The target was a polymerase nucleotidyl transferase domain-containing protein from Bacillota.

Target sequence: MEEVLNTVVDRIVKTVNPDKIILFGSRSRGQEGPYSDYDLLVLKRGINNRRALAHQIYRILADIPAAVDILVETPEKIEKHRYSRGFVYAEASKGRIIYER

Starting minibinder sequence: MTRIYRVIVRTKEGEPLSDDLLDNLIIYFESPSNGRGRPTLIARDGSILLFSVPKQSIEKEKQILEEKARKFLKIVFGDAYKNYVIDVELIQ

This is the structural model for those sequences.
Amino acid sequence: MEEVLNTVVDRIVKTVNPDKIILFGSRSRGQEGPYSDYDLLVLKRGINNRRALAHQIYRILADIPAAVDILVETPEKIEKHRYSRGFVYAEASKGRIIYER
Amino acid sequence: MTRIYRVIVRTKEGEPLSDDLLDNLIIYFESPSNGRGRPTLIARDGSILLFSVPKQSIEKEKQILEEKARKFLKIVFGDAYKNYVIDVELIQ
């Protein structure tokens, strides 16, 4: 059980009400070391400003004792390009779904 | 108590990242770092990014920027990340 991950997910969900959160990178593949980052793709419909949304997330994660790296996108963009060669986030979109509305 | 760095990410042929990718690169850079200095975007001119980084040492500050950029590229492009050059330059 990843207590840190559960806390992070709960806070993000309560704060920005995303449609989906995908864990990717070394932790999604079980290849993490003790200091590995948490890499999260946060998907939400209707985002007007991705950086502003990311900053909301950063603020509520400020006291978490872990490196949490965030990418923000819309579900539509990810689904359209999930299997495209050379497309942005192909590796992240194949990660593990850890939250879905 | 920060230093300012110019960051450019491009292919070996000089092709910059798309604006969409640059937006998420910026978001990725500004992610919480668990006690490491967190870069903050202070200016952007097309594909040229200026980040402020809390002072530690120039070596560590450049390493933070380079490692984040490299990891981002691996996440986005997989093995093709090797086609990219990351240029980090101290600006005073």

All structures and outcomes below were computed predictions, and none was measured in a laboratory.

## Design 1: L41I

The binder bearing L41I was predicted to engage the target about as tightly as the reference, meaning the best design so far, here the starting sequence. Leucine at this position in the binder's second strand only grazed target R51, and isoleucine did the same. The mutation was not kept.

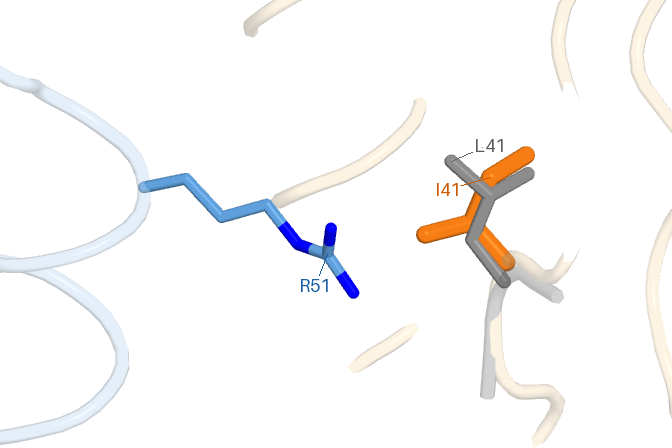
L41I beside target R51, with the old side chain in gray, the new one in orange and the target in blue. Dashes in these pictures mark polar contacts in a single prediction; the text goes by what most predictions agree on, which may be fewer bonds.

## Design 2: V76I

Versus the reference, V76I bound about equally well in the prediction. Valine and isoleucine at this site in the binder's second helix both rested against target V88 and Y89, so the extra carbon seemed to add little. V76 stayed.

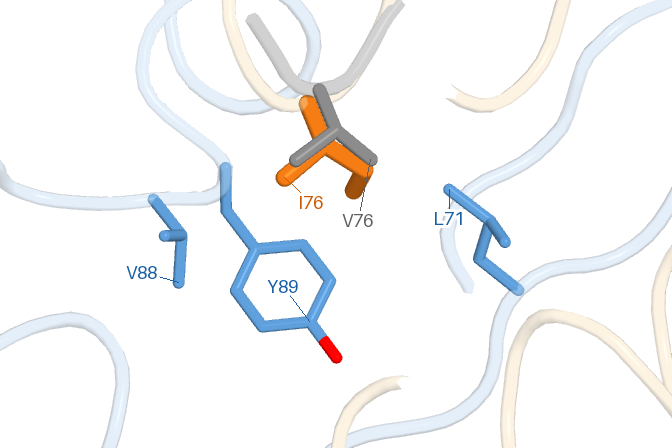
V76I with target L71, V88 and Y89.

## Design 3: I27T

Per the model, I27T probably impaired recognition of the target. I27, in the binder's first helix, had nestled against target R50, R51, A54 and I70, whereas threonine kept only the backbone hydrogen bond to target Y58. Nearby, binder N24 lost its hold on target L71 and V72. A small polar residue was likely a poor match for a surface formed by nonpolar residues and arginine stems. I27 was retained.

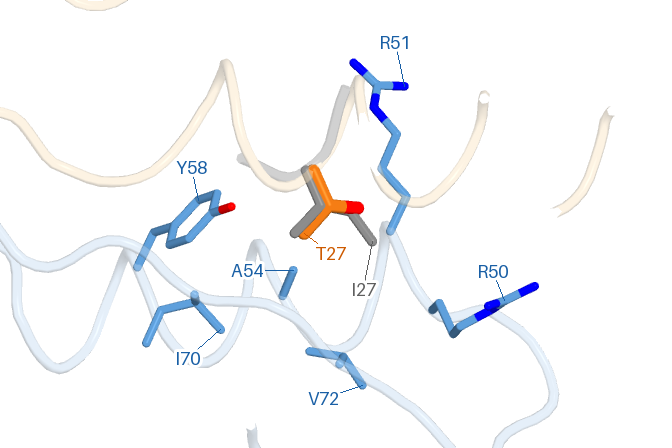
I27T among target R50, R51, A54, Y58 and I70.

## Design 4: N34I

Taken on its own, N34I appeared neutral for predicted binding. N34, in a binder loop, had lain against target P65 and A66, while isoleucine merely brushed target A67. Losing that packing at no evident cost suggested that the asparagine contributed little. The reference was unchanged.

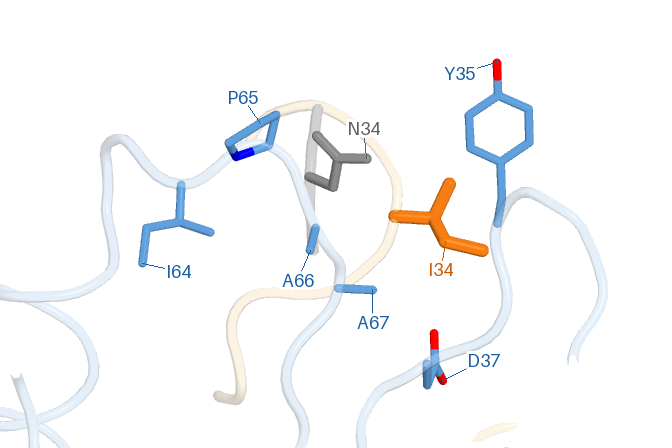
N34I near target I64, P65, A66 and A67.

## Design 5: N24Q+N34P

The binder bearing N24Q+N34P was predicted to engage the target more tightly than the reference did. In the first helix, Q24 preserved the packing on target L71 and the hydrogen bond to the target V72 backbone, added packing on V72, and gave up a hydrogen bond to target Y89. P34 extended the binder loop's contact from target P65 and A66 to A67, while binder V76 loosened from target Y89.

Glutamine's reach or proline's rigidity could have helped, but this design did not separate them. Both mutations entered the reference.

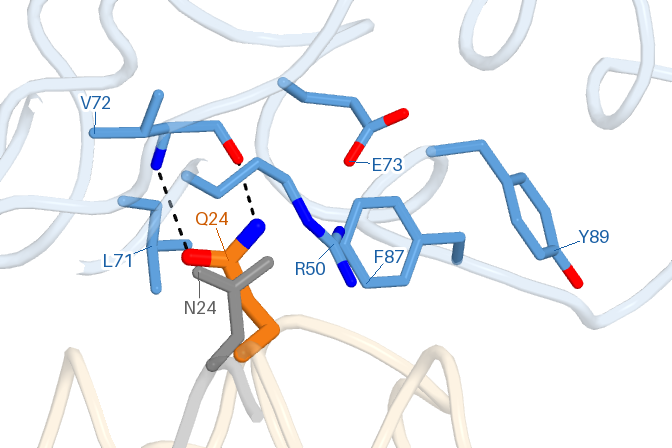
N24Q with target R50, L71, V72 and Y89.

## Design 6: D20W+G78F

Compared with the reference, D20W+G78F bound worse in the model. D20, in the binder's first helix, had formed salt bridges with target R50 and K77. Tryptophan lay against those residues and target E73 but offered no charge, and F78, in a binder loop, only skimmed target E91. The lost salt bridges were a plausible cause, although replacing a flexible glycine could also have hurt. Neither mutation was kept.

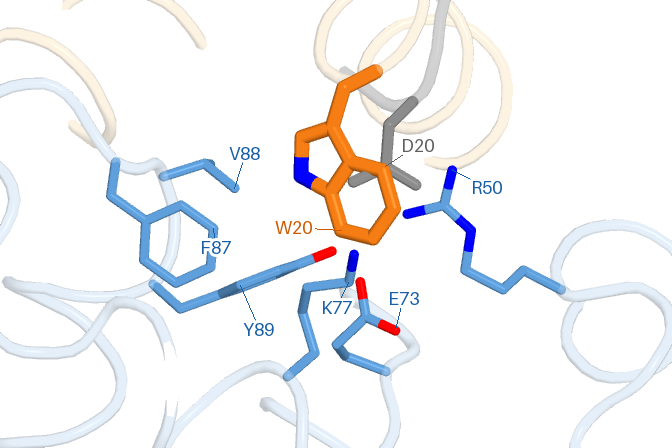
D20W beside target R50, E73 and K77.

## Design 7: Q24Y+S31I

According to the model, Q24Y+S31I probably impaired recognition severely. In the reference, binder Q24 had engaged target L71 and V72, and binder loop residue S31 had sat against target Y58 and D69. The mutant could not be placed reliably on the target, so there were no new contacts to interpret. Either larger side chain might have crowded its site, and both were discarded.

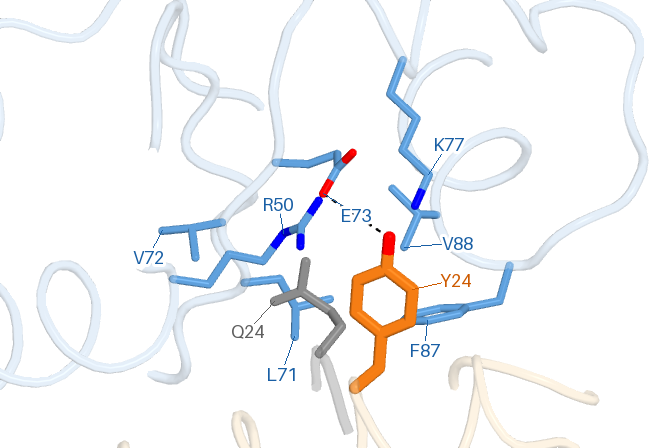
Q24Y with target R50, L71, V72 and E73.

## Design 8: V76L

By itself, V76L appeared to leave predicted binding about where it was. Binder V76 now made only glancing contact with target residues F87 through A90. Leucine settled against target V88, and binder Y28 gained a hydrogen bond to target D69, but neither change brought a discernible benefit. V76 again stayed.

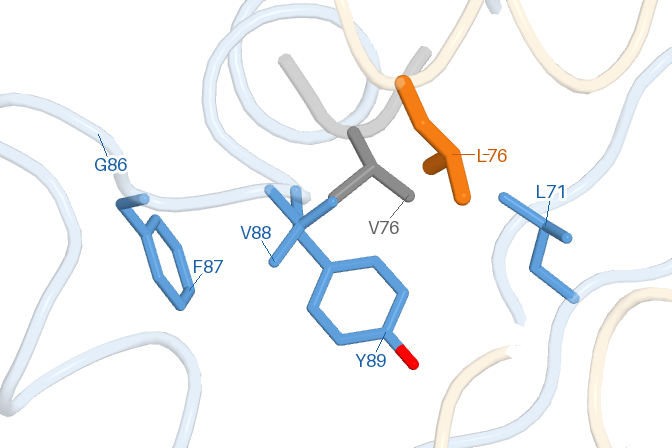
V76L near target F87, V88 and Y89.

## Design 9: Q24D

The binder carrying Q24D was expected to hold the target less tightly than the reference did. Aspartate formed a salt bridge with target R50 and a hydrogen bond to target Y89, but abandoned the packing on target L71 and V72 and the bond to the V72 backbone. Binder D20 also lost its own salt bridge to R50. The new charge pair thus seemed to displace an existing one while sacrificing the grip on the target strand. Q24 was retained.

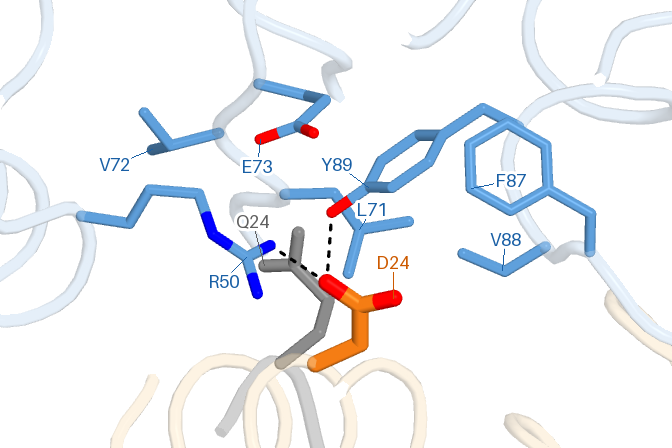
Q24D among target R50, L71, V72 and Y89.

## Design 10: Y28L

Versus the reference, Y28L was predicted to bind better. Y28, in the binder's first helix, had hydrogen-bonded to target D39 and leaned on target D69 and L71, whereas leucine touched only D69. Binder K68 lost its salt bridge to target D69 and binder F72 left target L71, while binder L41 came to rest on target R51.

These changes were mostly losses and did not readily explain the gain. One possibility was that the smaller side chain let the binder seat more comfortably. Y28L was carried forward.

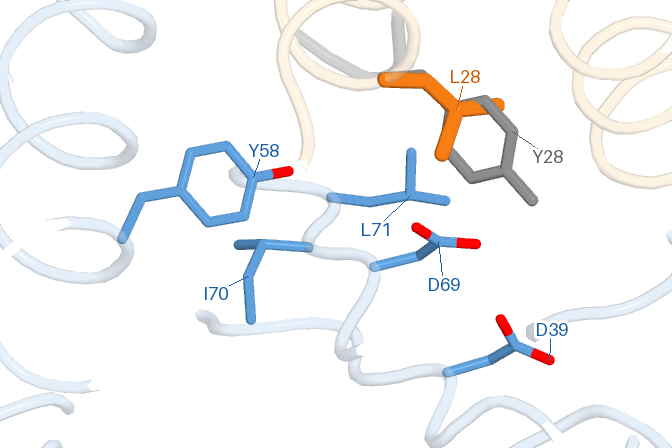
Y28L with target D39, D69 and L71.

## Design 11: L28E

Per the model, L28E probably weakened recognition of the target. Where leucine had packed against target D69, glutamate placed a negative charge beside that aspartate. Repulsion between the carboxylates was the likely cause, and L28 stayed.

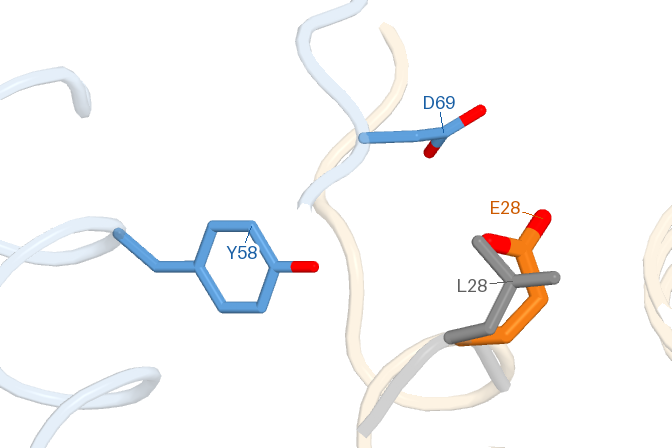
L28E beside target Y58 and D69.

## Design 12: L41E

Taken alone, L41E appeared to disfavor binding in the prediction. Binder L41 had lain against target R51, but glutamate found no lasting partner on the target despite carrying the opposite charge to that arginine. Binder D23 also lost its salt bridge to target R50, and gains elsewhere, including binder I26 against target R51, evidently did not compensate. Nonpolar contact seemed more useful at position 41 than a potential charge pair, and L41 was kept.

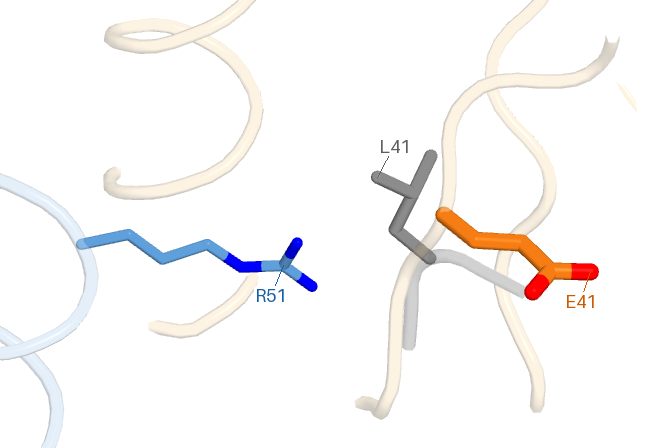
L41E next to target R51.

## Design 13: I27V+L28F

The binder bearing I27V+L28F was predicted to engage the target far less tightly than the reference did. V27 still met target R50, R51 and A54 and kept its backbone hydrogen bond to target Y58, but no longer packed against that tyrosine. F28 contacted target D69 as leucine had, and binder S31 switched its hydrogen bond from target D69 to Y58.

The contact changes looked modest for so large a drop. Shortening position 27 and returning a ring to position 28 could each have contributed, and neither mutation was adopted.

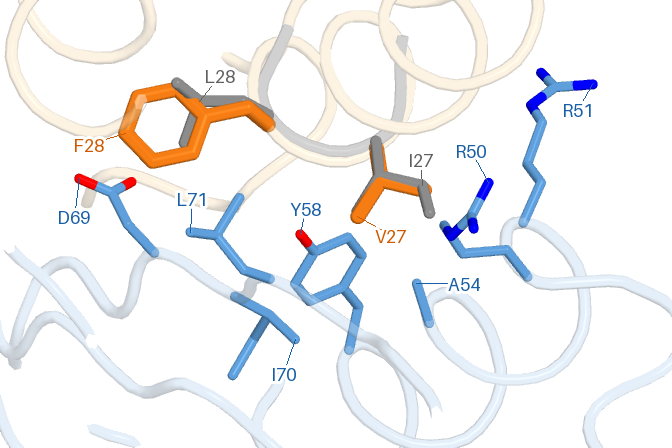
I27V+L28F with target R50, R51, A54, Y58 and D69.

## Design 14: Q24F

Relative to the reference, Q24F bound far worse in the model. The ring made contact with target R50, L71, V88 and Y89, but could not supply the hydrogen bonds that glutamine made in this reference to the target V72 backbone and to Y89. Covering those polar groups without satisfying them probably cost more than the added packing returned. Q24 remained.

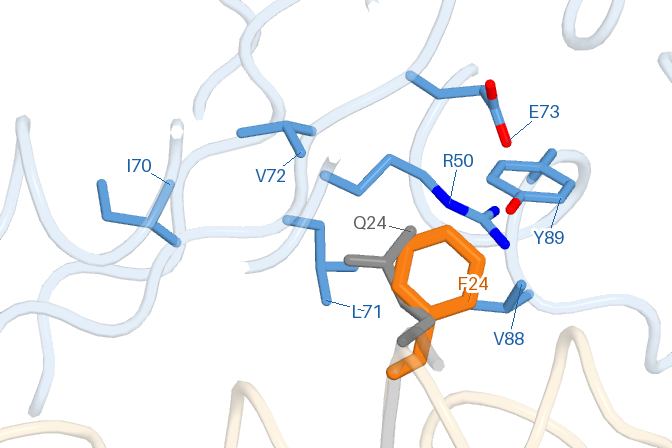
Q24F among target R50, L71, V72, V88 and Y89.

## Design 15: Q24N

The model indicated that Q24N, a return to the starting residue, probably impaired recognition. Asparagine touched target L71 and hydrogen-bonded to the target V72 backbone and to Y89, just as glutamine did, so the contacts did not explain the difference. The longer amide may have reached those partners with better geometry. Because binder P34 stayed in place, this design isolated a predicted benefit of glutamine, at least alongside L28. Q24 was kept.

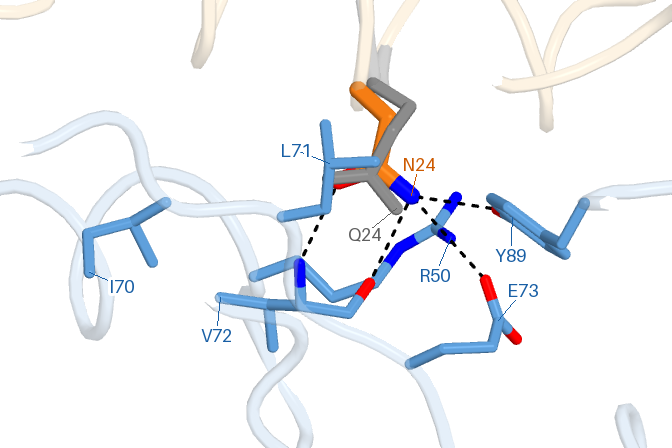
Q24N with target L71, V72 and Y89.

## Design 16: F77Q

On its own, F77Q appeared neutral for computed binding. Neither phenylalanine nor glutamine at this position in the binder's second helix made a persistent contact with the target, which likely accounted for the tolerance. The mutation was not carried forward.

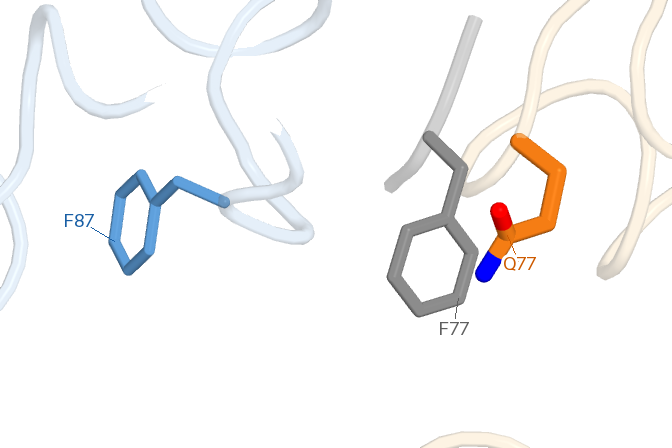
F77Q shown with target F87.

## Design 17: V76M

The binder with V76M was predicted to engage the target more tightly than the reference did. Valine had only grazed target F87 in this background, whereas methionine lay against target V88 and Y89. Its long, flexible side chain may have fitted this loop better than the branched ones did. Isoleucine had reached the same residues without benefit in an earlier background, however, so contact alone was not the whole explanation. V76M joined the reference.

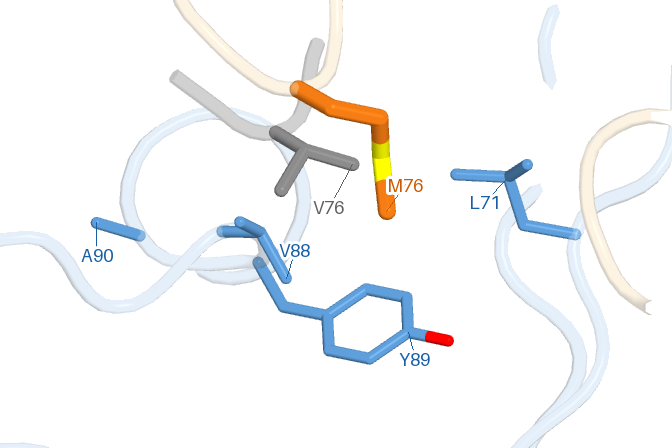
V76M beside target L71, V88, Y89 and A90.

## Design 18: L41K

Versus the reference, L41K was computed to bind worse. A backbone hydrogen bond to target R51 replaced leucine's packing there, and the lysine brought a positive charge close to the arginine. Binder L21 also came away from target V88, and binder I27 stopped packing against target Y58. Repulsion may have contributed, but since glutamate had also hurt, loss of the nonpolar contact was the simpler shared explanation. L41 stayed.

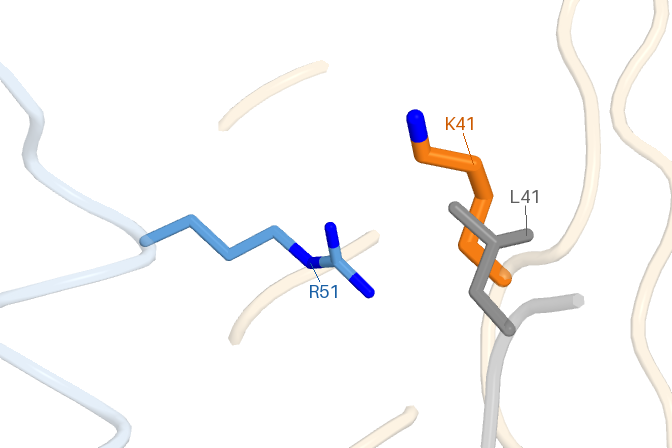
L41K next to target R51.

## Design 19: L21D+M76V

Per the model, L21D+M76V probably impaired recognition of the target. L21, in the binder's first helix, had rested on target V88, while aspartate made no stable contact. V76 only brushed target G86, F87 and V88, in place of methionine's packing on V88 and Y89. Both mutations thus withdrew nonpolar contact from the same target loop. Valine had already fared worse than methionine, so the separate cost of L21D remained unknown. Neither was kept.

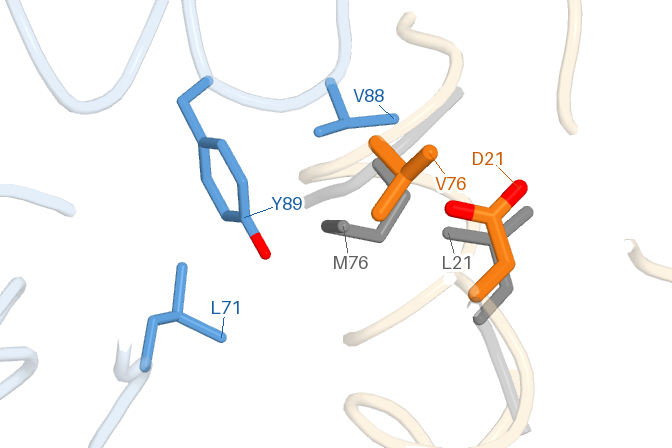
L21D+M76V with target L71, V88 and Y89.

## The resulting binder

The best design overall was design 17, which carried N24Q+Y28L+N34P+V76M. It was predicted to bind far better than the starting sequence, and its interface was modelled with confidence.

Final sequence: MTRIYRVIVRTKEGEPLSDDLLDQLIILFESPSPGRGRPTLIARDGSILLFSVPKQSIEKEKQILEEKARKFLKIMFGDAYKNYVIDVELIQ

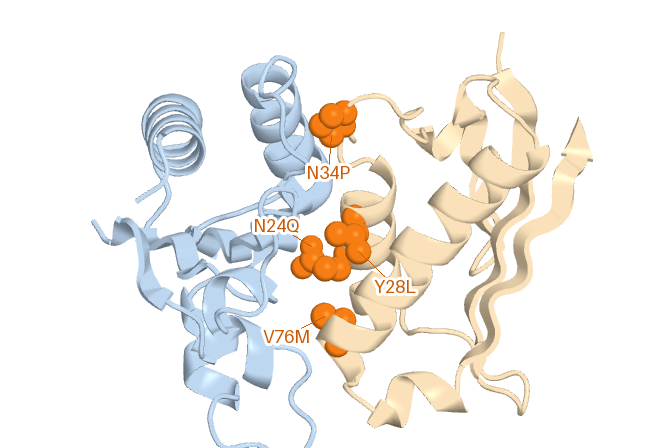
The whole final complex, with the target in pale blue, the binder in pale orange and the side chains that differ from the start as orange spheres.

## What the predictions favored

The binder's first helix carried much of the interface. At position 24 the predictions favored glutamine, which packed on target L71 and hydrogen-bonded to the target V72 backbone and Y89, over a shorter amide, an acid or a ring. At position 27 they favored isoleucine, a sizeable nonpolar side chain for the surface formed by target R50, R51, A54, Y58 and V72. At position 28, beside target D69, leucine was preferred to both tyrosine and glutamate.

Around that center, the favored design used uncharged side chains, with binder L41 on target R51, binder M76 on target V88 and Y89, and binder L21 on target V88. Binder D20, D23 and E30 paired with the basic patch of target R50, R51 and K77, and binder K71 with target D37, D39 and D69, although none of these charges was mutated alone. Binder S31 and P32 covered target Y58, and binder P34 lay along target P65 to A67 without its own contribution being established. Position 77 tolerated a polar replacement.

The predictions argued against either charge at binder position 41, an acid at 24 or 28, and a small polar residue at 27. The largest predicted losses came in designs with an aromatic ring at 24, or with a shortened 27 alongside an aromatic 28.